# Shaping a minibinder against EpsE

The target is EpsE from Streptococcaceae: MSSKKDQGPMFYKQKRYGKNGKIFYILKFRTMILNAEQYLELHPEVKAAYHANGNKLESDPRVTKIGSFIRQHSIDELPQFINVLKGDMALVGPRPILLFEGKEYGERLPYLLICKPGITGYWTTHGRSKVLFPQRADLELYYLQYHSTKNDMKLLVLTIAQSINGSNAY

The starting minibinder is: MKKKELKKKFQEVAKKYTKRILEVFSNWLNLSYEERPKRAKETAKEFLEIMEEFYKEIEEIFEEAENE

Structure prediction before any mutation:
């Protein structure tokens, strides 16, 4: 979004698993070039690195300059409050996963999906690029056993601090 | 514009819009459980307007930085 040539949509949406397996569209600010998904298909080495790195890239060539800054502060996720208003998400819960990530949970997927996914959660604040699949699945399922109002509040405070400081995993 | 100045301007804008967004969400949370679904669409429109303004201000900050 650094020039007038980039006139694409402000918002981006993508399918995710929700509570009880109901699919919903998560809402974000667009931080990437147009046709970012097509880019992966045209660059197999980048696509392979993306999947090997837990379905994310530290230096993603598809992310714009302003997009990188927005991501660093987690501003791109602010539109997800609309998902909370619609009832698809909660403030705190497991990170909503991509449909193809369901295989990482296998027969345990229904246990993950008992609760609404959250804008933030334990993996979001403590794991990110440091904890990839398959260990990420264990971490997310572990927190569901331990979640409480007190622990959820701690995660919310931590999320705000990380956003303000720009200290996220990207 | 210097890197420190860009970050300071962004933080000032972010604080402004965070306060507005939290106020809208807080007002919705203070509604009764019966009223929340009735006001959800109106609240979502309010969020969208605020988020669009925020994004435009961020773009302006970046355009200033690129022109210098």
């Amino acid at each position: 979004m650094s020039s007038k040539k980039d006139q694409g949509p402000m918002f981006y949406k993508q399918k995710r698993y929700g509570k009880n397996g109901k699919i919903f569209y998560i809402l974000k600010f667009r931080t990437m070039i147009l046709n970012a998904e097509q880019y992966l298909e045209l660059h197999p080495e980048v696509k392979a690195a993306y999947h090997a790195n837990g379905n994310k890239l530290e230096s993603d060539p598809r992310v714009t300059k302003i997009g990188s800054f927005i991501r660093q502060h987690s501003i791109d996720e602010l539109p997800q409050f609309i998902n909370v208003l619609k009832g698809d998400m909660a403030l705190v819960g497991p990170r909503p996963i991509l449909l193809f990530e369901g295989k990482e949970y296998g027969e345990r997927l229904p246990y993950l999906l008992i609760c609404k996914p959250g804008i933030t959660g334990y993996w979001t604040t403590h794991g990110r690029s440091k904890v990839l699949f398959p260990q990420r699945a264990d971490l997310e399922l572990y927190y569901l056993q331990y979640h409480s109002t007190k622990n959820d509040m701690k995660l919310l405070v931590l999320t705000i601090a990380q956003s303000i400081n720009g200290s996220n995993a990207y | 514009m210097k890197k420190k100045e860009l970050k300071k301007k962004f933080q000032e804008v972010a604080k402004k819009y965070t306060k507005r967004i939290l106020e809208v969400f807080s007002n919705w949370l203070n509604l009764s459980y019966e009223e929340r679904p009735k006001r959800a669409k109106e609240t979502a429109k309010e969020f969208l307007e605020i988020m669009e303004e925020f994004y435009k201000e961020i773009e302006e900050i970046f355009e200033e930085a690129e022109n210098e």

All structures and binding outcomes here are computed predictions, and none has been measured.

## The surface around target M10 and F29

How does the pair W28L and Y55G rate as a change to the binder? Harmful to binding, by prediction. Binder W28, in helix 1, rests against target L85, while Y55, in helix 2, covers target M10, F29 and I70. Leucine and glycine only graze the target, and binder F25 loses target V84 and L91. Reduced hydrophobic coverage is a likely cause, though either replacement could be responsible.

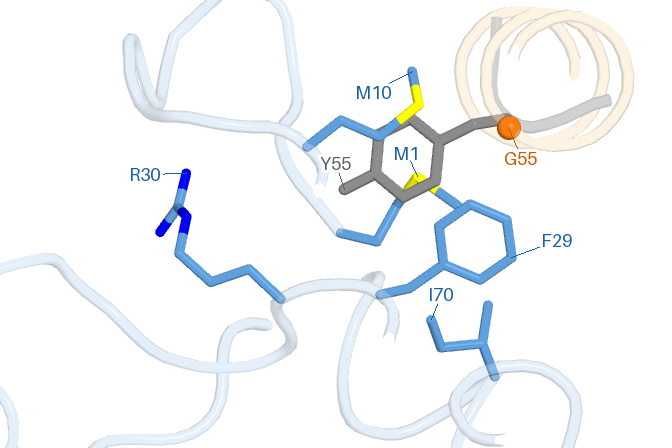
Y55G near target M10, F29 and I70, with the old side chain in gray, the new in orange and target residues in blue. In every panel, a dashed line is a polar contact in that particular model; the text goes by what most predictions agree on, which may be fewer bonds.

Is a variant with W28Y, T43F and Y55F a stronger binder than the running best, still the starting design? No, it is predicted to be weaker, and its placement on the target is uncertain. Binder T43, in helix 2, originally shares target L85 with W28. A phenylalanine might crowd that spot, but no dependable contacts are available to check this.

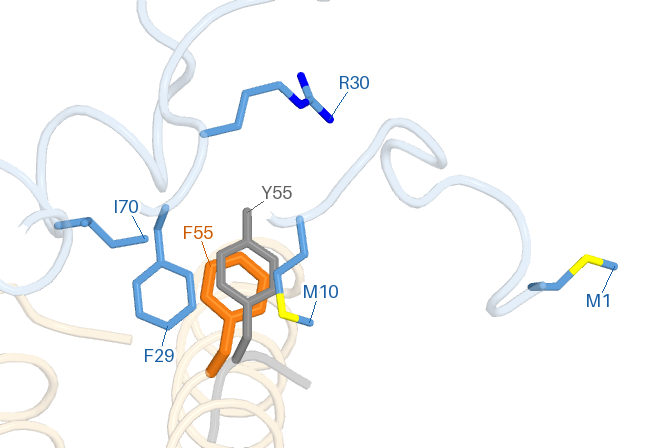
Y55F near target M10, F29 and I70.

Will the target be bound less tightly after Y55M and F62I? No, about equally tightly in the prediction, so neither is kept. Binder M55 retains target F29 and I70 and trades M10 for M1. Further along helix 2, I62 meets target K65, I66 and F69, as phenylalanine does. These sites appear to accept hydrophobic side chains without rings.

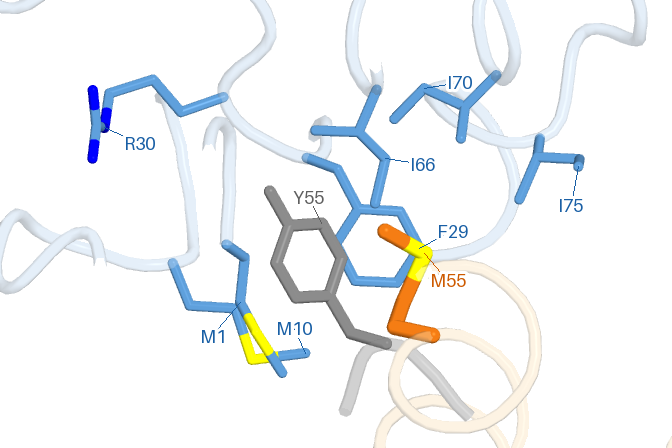
Y55M near target M1, F29 and I70.

What is the effect of A40G, E52L and F54L, all in helix 2? Strongly negative for predicted binding, with no reliable docked arrangement. In the running best, binder A40 brushes target L85, E52 lies against target M10 and F11, and F54 against I75 and L78. Glycine can destabilize a helix, but the three effects cannot be separated.

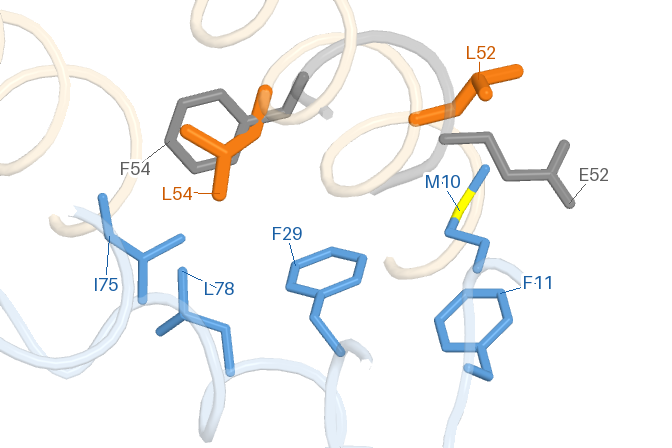
F54L and E52L near target M10, F11, F29, I75 and L78.

## The patches at target K65 and L85

What consequence do T18I and F62I have? Predicted binding becomes stronger, and this variant becomes the running best. Binder T18, in helix 1, has no lasting contact, whereas isoleucine lightly touches target I75, S163 and I164. Binder I62 keeps target K65, I66 and F69, and binder E66 gains K65. Since F62I also appears in an earlier neutral step, the more hydrophobic residue at 18 may be what helps, although it is never tested alone.

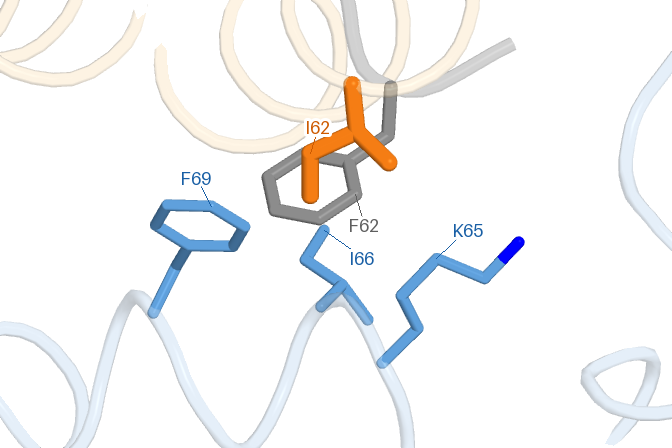
F62I beside target K65, I66 and F69.

How should K15W with E66I be rated? Harmful, the prediction says. In helix 1, tryptophan lies against target I164 just as binder K15 does. Near the end of helix 2, binder E66 forms a salt bridge with target K65, which the uncharged isoleucine hardly reaches. Losing that charge pair plausibly contributes.

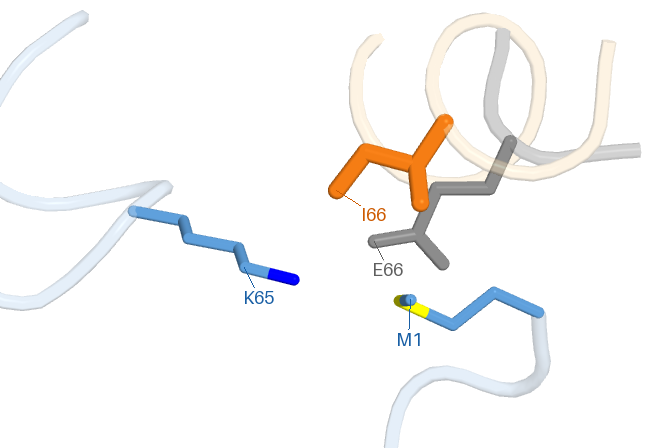
E66I near target M1 and K65.

Do A44L and F47M make a stronger binder than the running best? No, a weaker one is expected. In helix 2, leucine at 44 turns a glancing contact with target I82 into a firm one, while M47 keeps target F81 and L85 but gives up I82. Binder M51 and F54 both lose target L78, suggesting that the new side chains shift the helix.

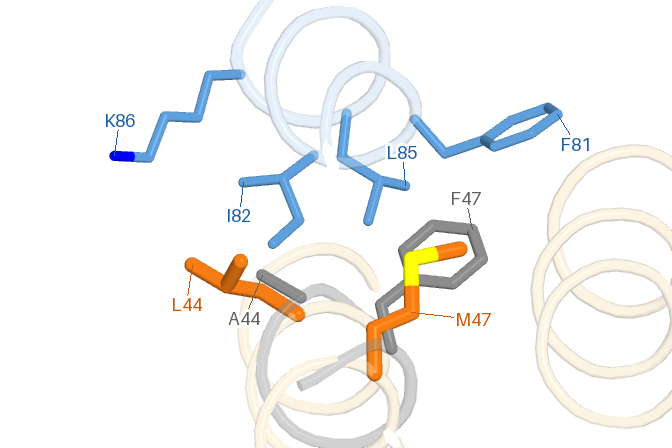
F47M and A44L near target F81, I82 and L85.

## The middle of the binding face

Is the target held less tightly after F54S and E63K? No, computed binding is about the same, and the running best stays. Serine gives up binder F54's packing against target I75 and L78, only skimming F29 and I75. Position 63, late in helix 2, has little contact before or after. Binder Q11 and A14 gain target H73, and binder M51 gains target F11, which may offset the missing ring.

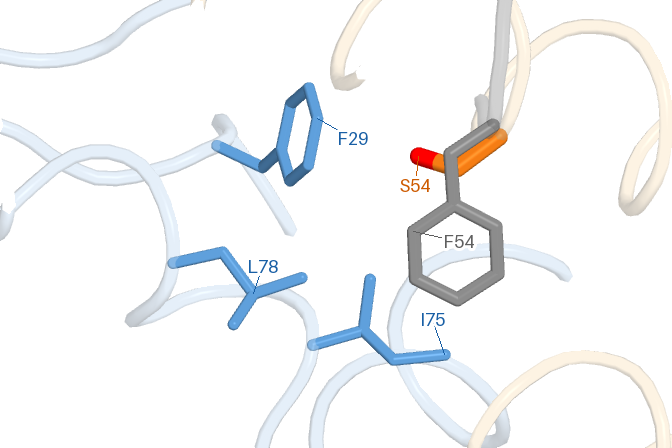
F54S near target F29, I75 and L78.

What effect do F10M, F47M and Y55M have on predicted binding? Positive, and all three are carried forward. In helix 1, binder position 10 moves from target H73 and I75 to F69. Binder M47 keeps target F81, I82 and L85, while M55 adds I70 to target M10, F29 and I66. Flexible methionines may fit this hydrophobic surface well together. Neither F47M nor Y55M brings a gain in its earlier pairing, so the credit stays with the combination.

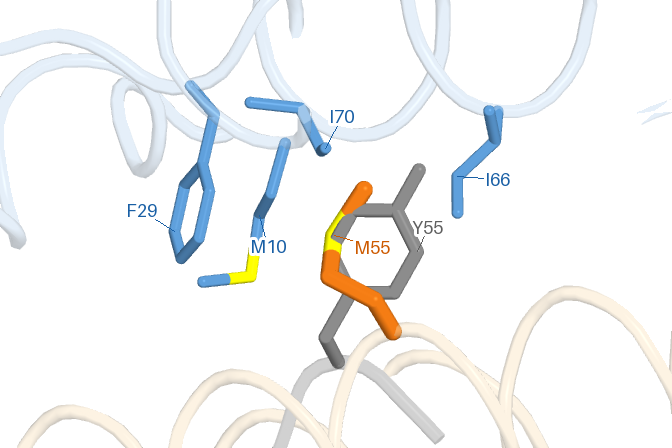
Y55M among target M10, F29, I66 and I70.

What follows from A14L and M51E? Predicted binding becomes much weaker. In helix 1, position 14 shifts from target F69 to H73 and I75. Binder M51, midway along helix 2, sits among target F11, F29, P79 and I82, and glutamate keeps only F29 and P79. Burying a charge among nonpolar residues is costly and is the likelier explanation, though A14L may contribute.

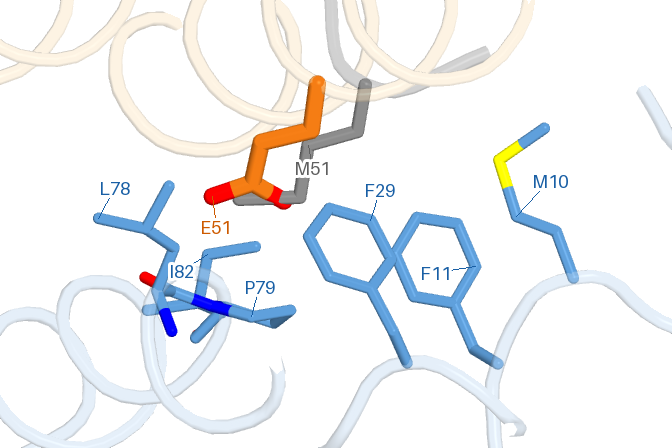
M51E among target F11, F29, P79 and I82.

How do Q11E, E52K and F54M rate together? Very harmful in the model. Binder Q11, in helix 1, rests on target H73, which glutamate only brushes. Binder K52 still meets target M10 despite the reversed charge, and M54 keeps target F29 but loses I75. Binder I21, M47 and M51 also lose target L78, L85 and I82, respectively, suggesting a broadly loosened fit.

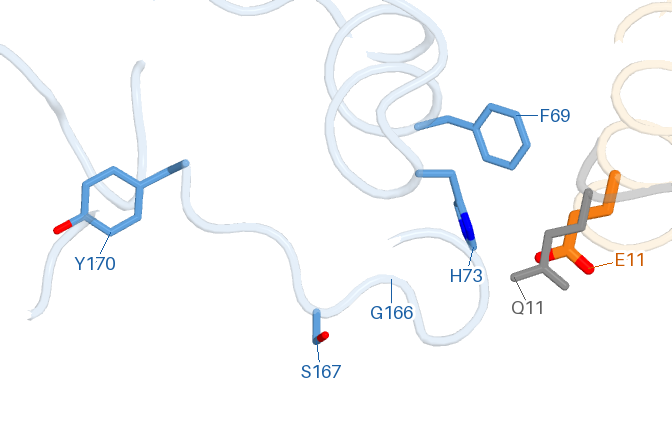
Q11E near target F69 and H73.

## From target F81 to H73 and K65

Is the variant with L22K, A40L and T43Q stronger than the running best? No, it is predicted to bind far more weakly, and the model finds no convincing way to seat it. Binder L22, in helix 1, normally leans on target F81, with A40 and T43 near target L85. A new charge and longer side chains may suit this nonpolar patch poorly.

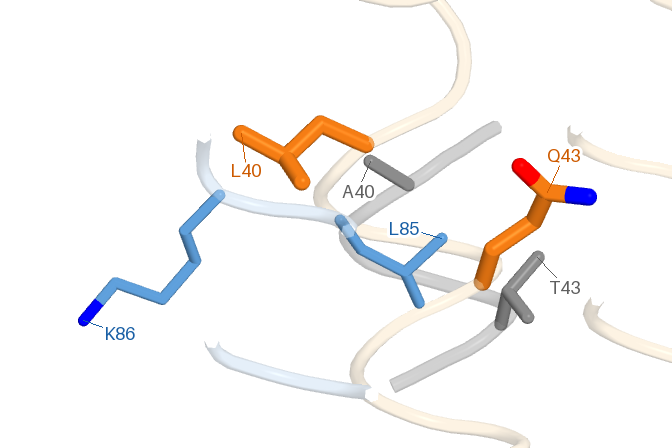
A40L and T43Q near target L85 and K86.

Will F54W and E63Q loosen the hold on the target? Yes, the predicted hold is much looser. Tryptophan keeps target I75 and exchanges F29 for L78, while binder A14, I21 and M51 lose target F69, L78 and I82, respectively. Position 63 stays clear of the target either way, so the bulkier ring is the likelier cause, perhaps by prying neighboring contacts apart.

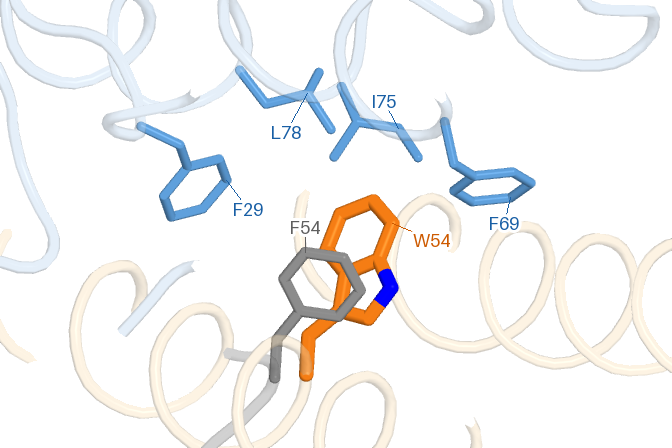
F54W near target F29, I75 and L78.

What is the effect of Q11F with M55Y? Neutral for computed binding, so neither is adopted. Binder F11 lies against target H73, as glutamine does. The restored Y55 touches target M10 but loses methionine's contacts with F29, I66 and I70. The contacts do not explain why this costs so little.

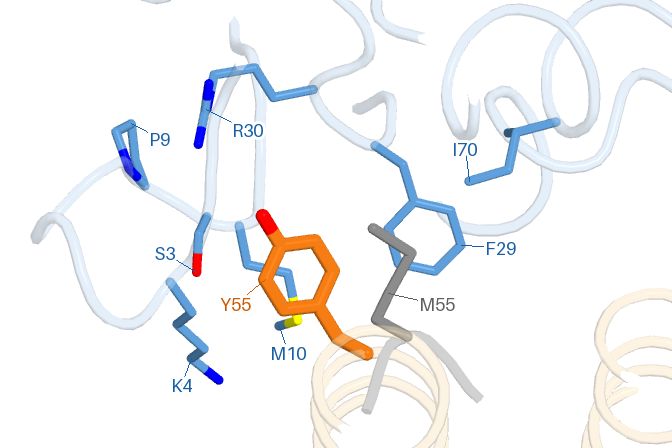
M55Y near target M10, F29 and I70.

What do A44L, I62V and E66D do to binding? It is predicted to become much weaker. Binder L44 again presses on target I82. The shorter V62 keeps target I66 but loses K65, and D66 loses the salt bridge to K65 despite retaining a negative charge. Reach appears to matter here, although A44L, present in an earlier setback, may share the blame.

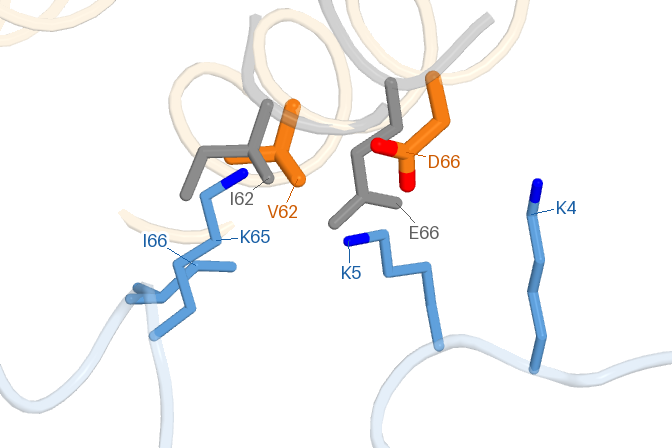
I62V and E66D near target K4, K65 and I66.

## The hydrophobic stretch across both helices

How would you rate N30G with L48I? Beneficial for predicted binding, and both join the running best. Binder position 30, in helix 1, has no consistent target contact before or after. In helix 2, I48 meets target F11 and I82 just as leucine does, and binder E59 gains target I66. A subtle change in shape may help, but the contacts offer little explanation.

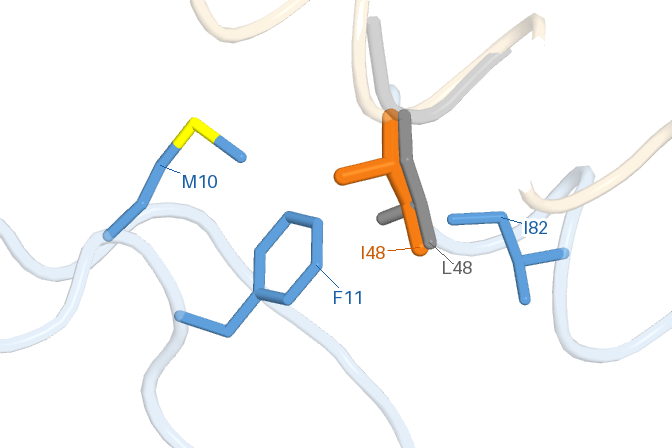
L48I beside target M10, F11 and I82.

Do F25A, F54A and I58L give a stronger binder? No, a far weaker one by prediction. Binder F25, in helix 1, spans target F81, V84, L85 and L91, of which alanine retains only F81. Binder A54 loses target F29 and I75, and L58, in helix 2, keeps F69 but loses target I66. Because serine at 54 is tolerated in an earlier step, the gap left at 25 is a leading suspect.

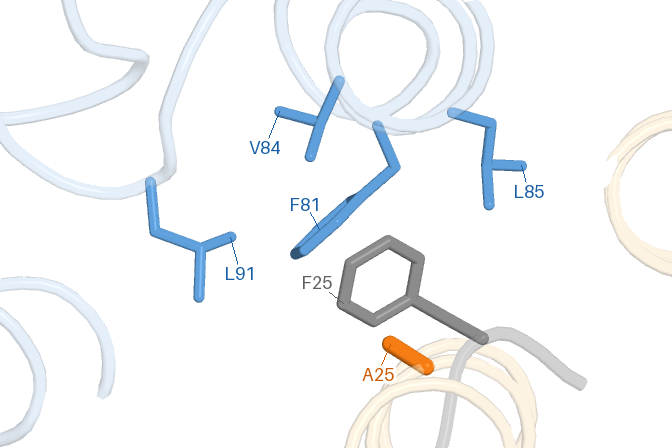
F25A beside target F81, V84, L85 and L91.

Is the target bound less tightly after K3E, Q11E and L22F, all in helix 1? No, about as tightly in the model, and the running best is unchanged. Binder position 3 stays off the target, and F22 keeps leucine's contact with target F81. This time binder E11 packs against target F69 and H73 and hydrogen bonds to H73, so Q11E need not be damaging in itself.

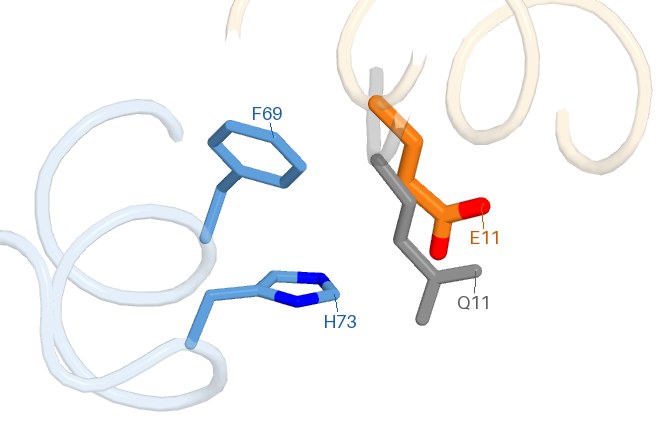
Q11E beside target F69 and H73.

What effect do I18Q, E52P and M55K have? A strongly negative one on predicted binding, leaving no trustworthy model of the complex. In the running best, binder I18 contacts target L78, E52 contacts target M10, and M55 covers target M10, F29, I66 and I70. Polar replacements at hydrophobic sites and a helix-breaking proline could each do harm.

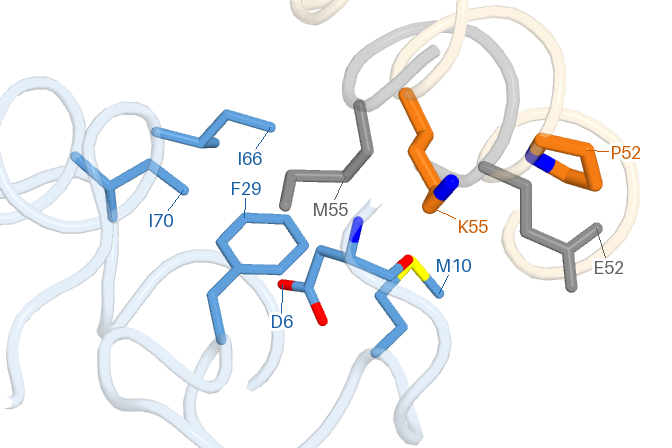
M55K and E52P near target M10, F29, I66 and I70, with the variant laid onto the earlier design's pose.

## What EpsE asks of a binder

The overall best design carries F10M, T18I, N30G, F47M, L48I, Y55M and F62I. It is predicted to bind far better than the start, with a confidently modelled interface.

Its sequence is: MKKKELKKKMQEVAKKYIKRILEVFSNWLGLSYEERPKRAKETAKEMIEIMEEFMKEIEEIIEEAENE

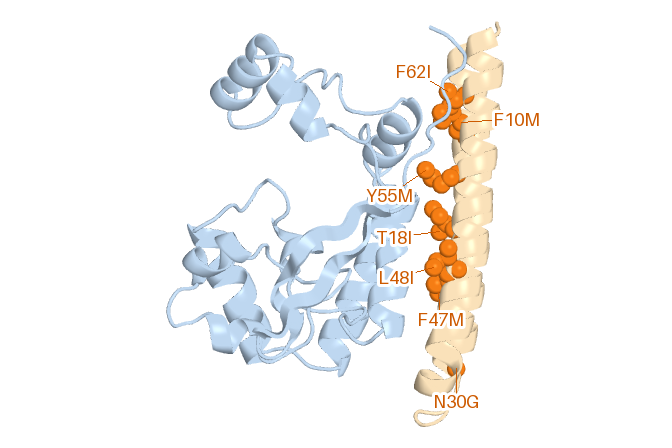
The whole final complex, with the target pale blue, the binder pale orange and side chains that differ from the start as orange spheres.

The predictions favor a broad hydrophobic face across both helices, though grouped replacements make single-position lessons tentative. Binder F25 supplies a large ring for target F81, V84, L85 and L91, supported by L22, W28, T43 and M47. Binder I18 and I21 meet target L78. In the center, binder I48, M51 and M55 provide branched or flexible nonpolar chains for target M10, F11, F29, I70 and I82. Binder M10, A14, I58 and I62 cover target I66 and F69, and a glutamate at binder 66 has the charge and length to pair with target K65.

Binder position 11 appears permissive, and 54 can hold phenylalanine or, in one setting, serine. The predictions argue against tryptophan at 54, leucine at 44, charges at 22, 51 or 55, stripping the side chain at 25 or 55, shortening 62 and 66, and placing proline within helix 2.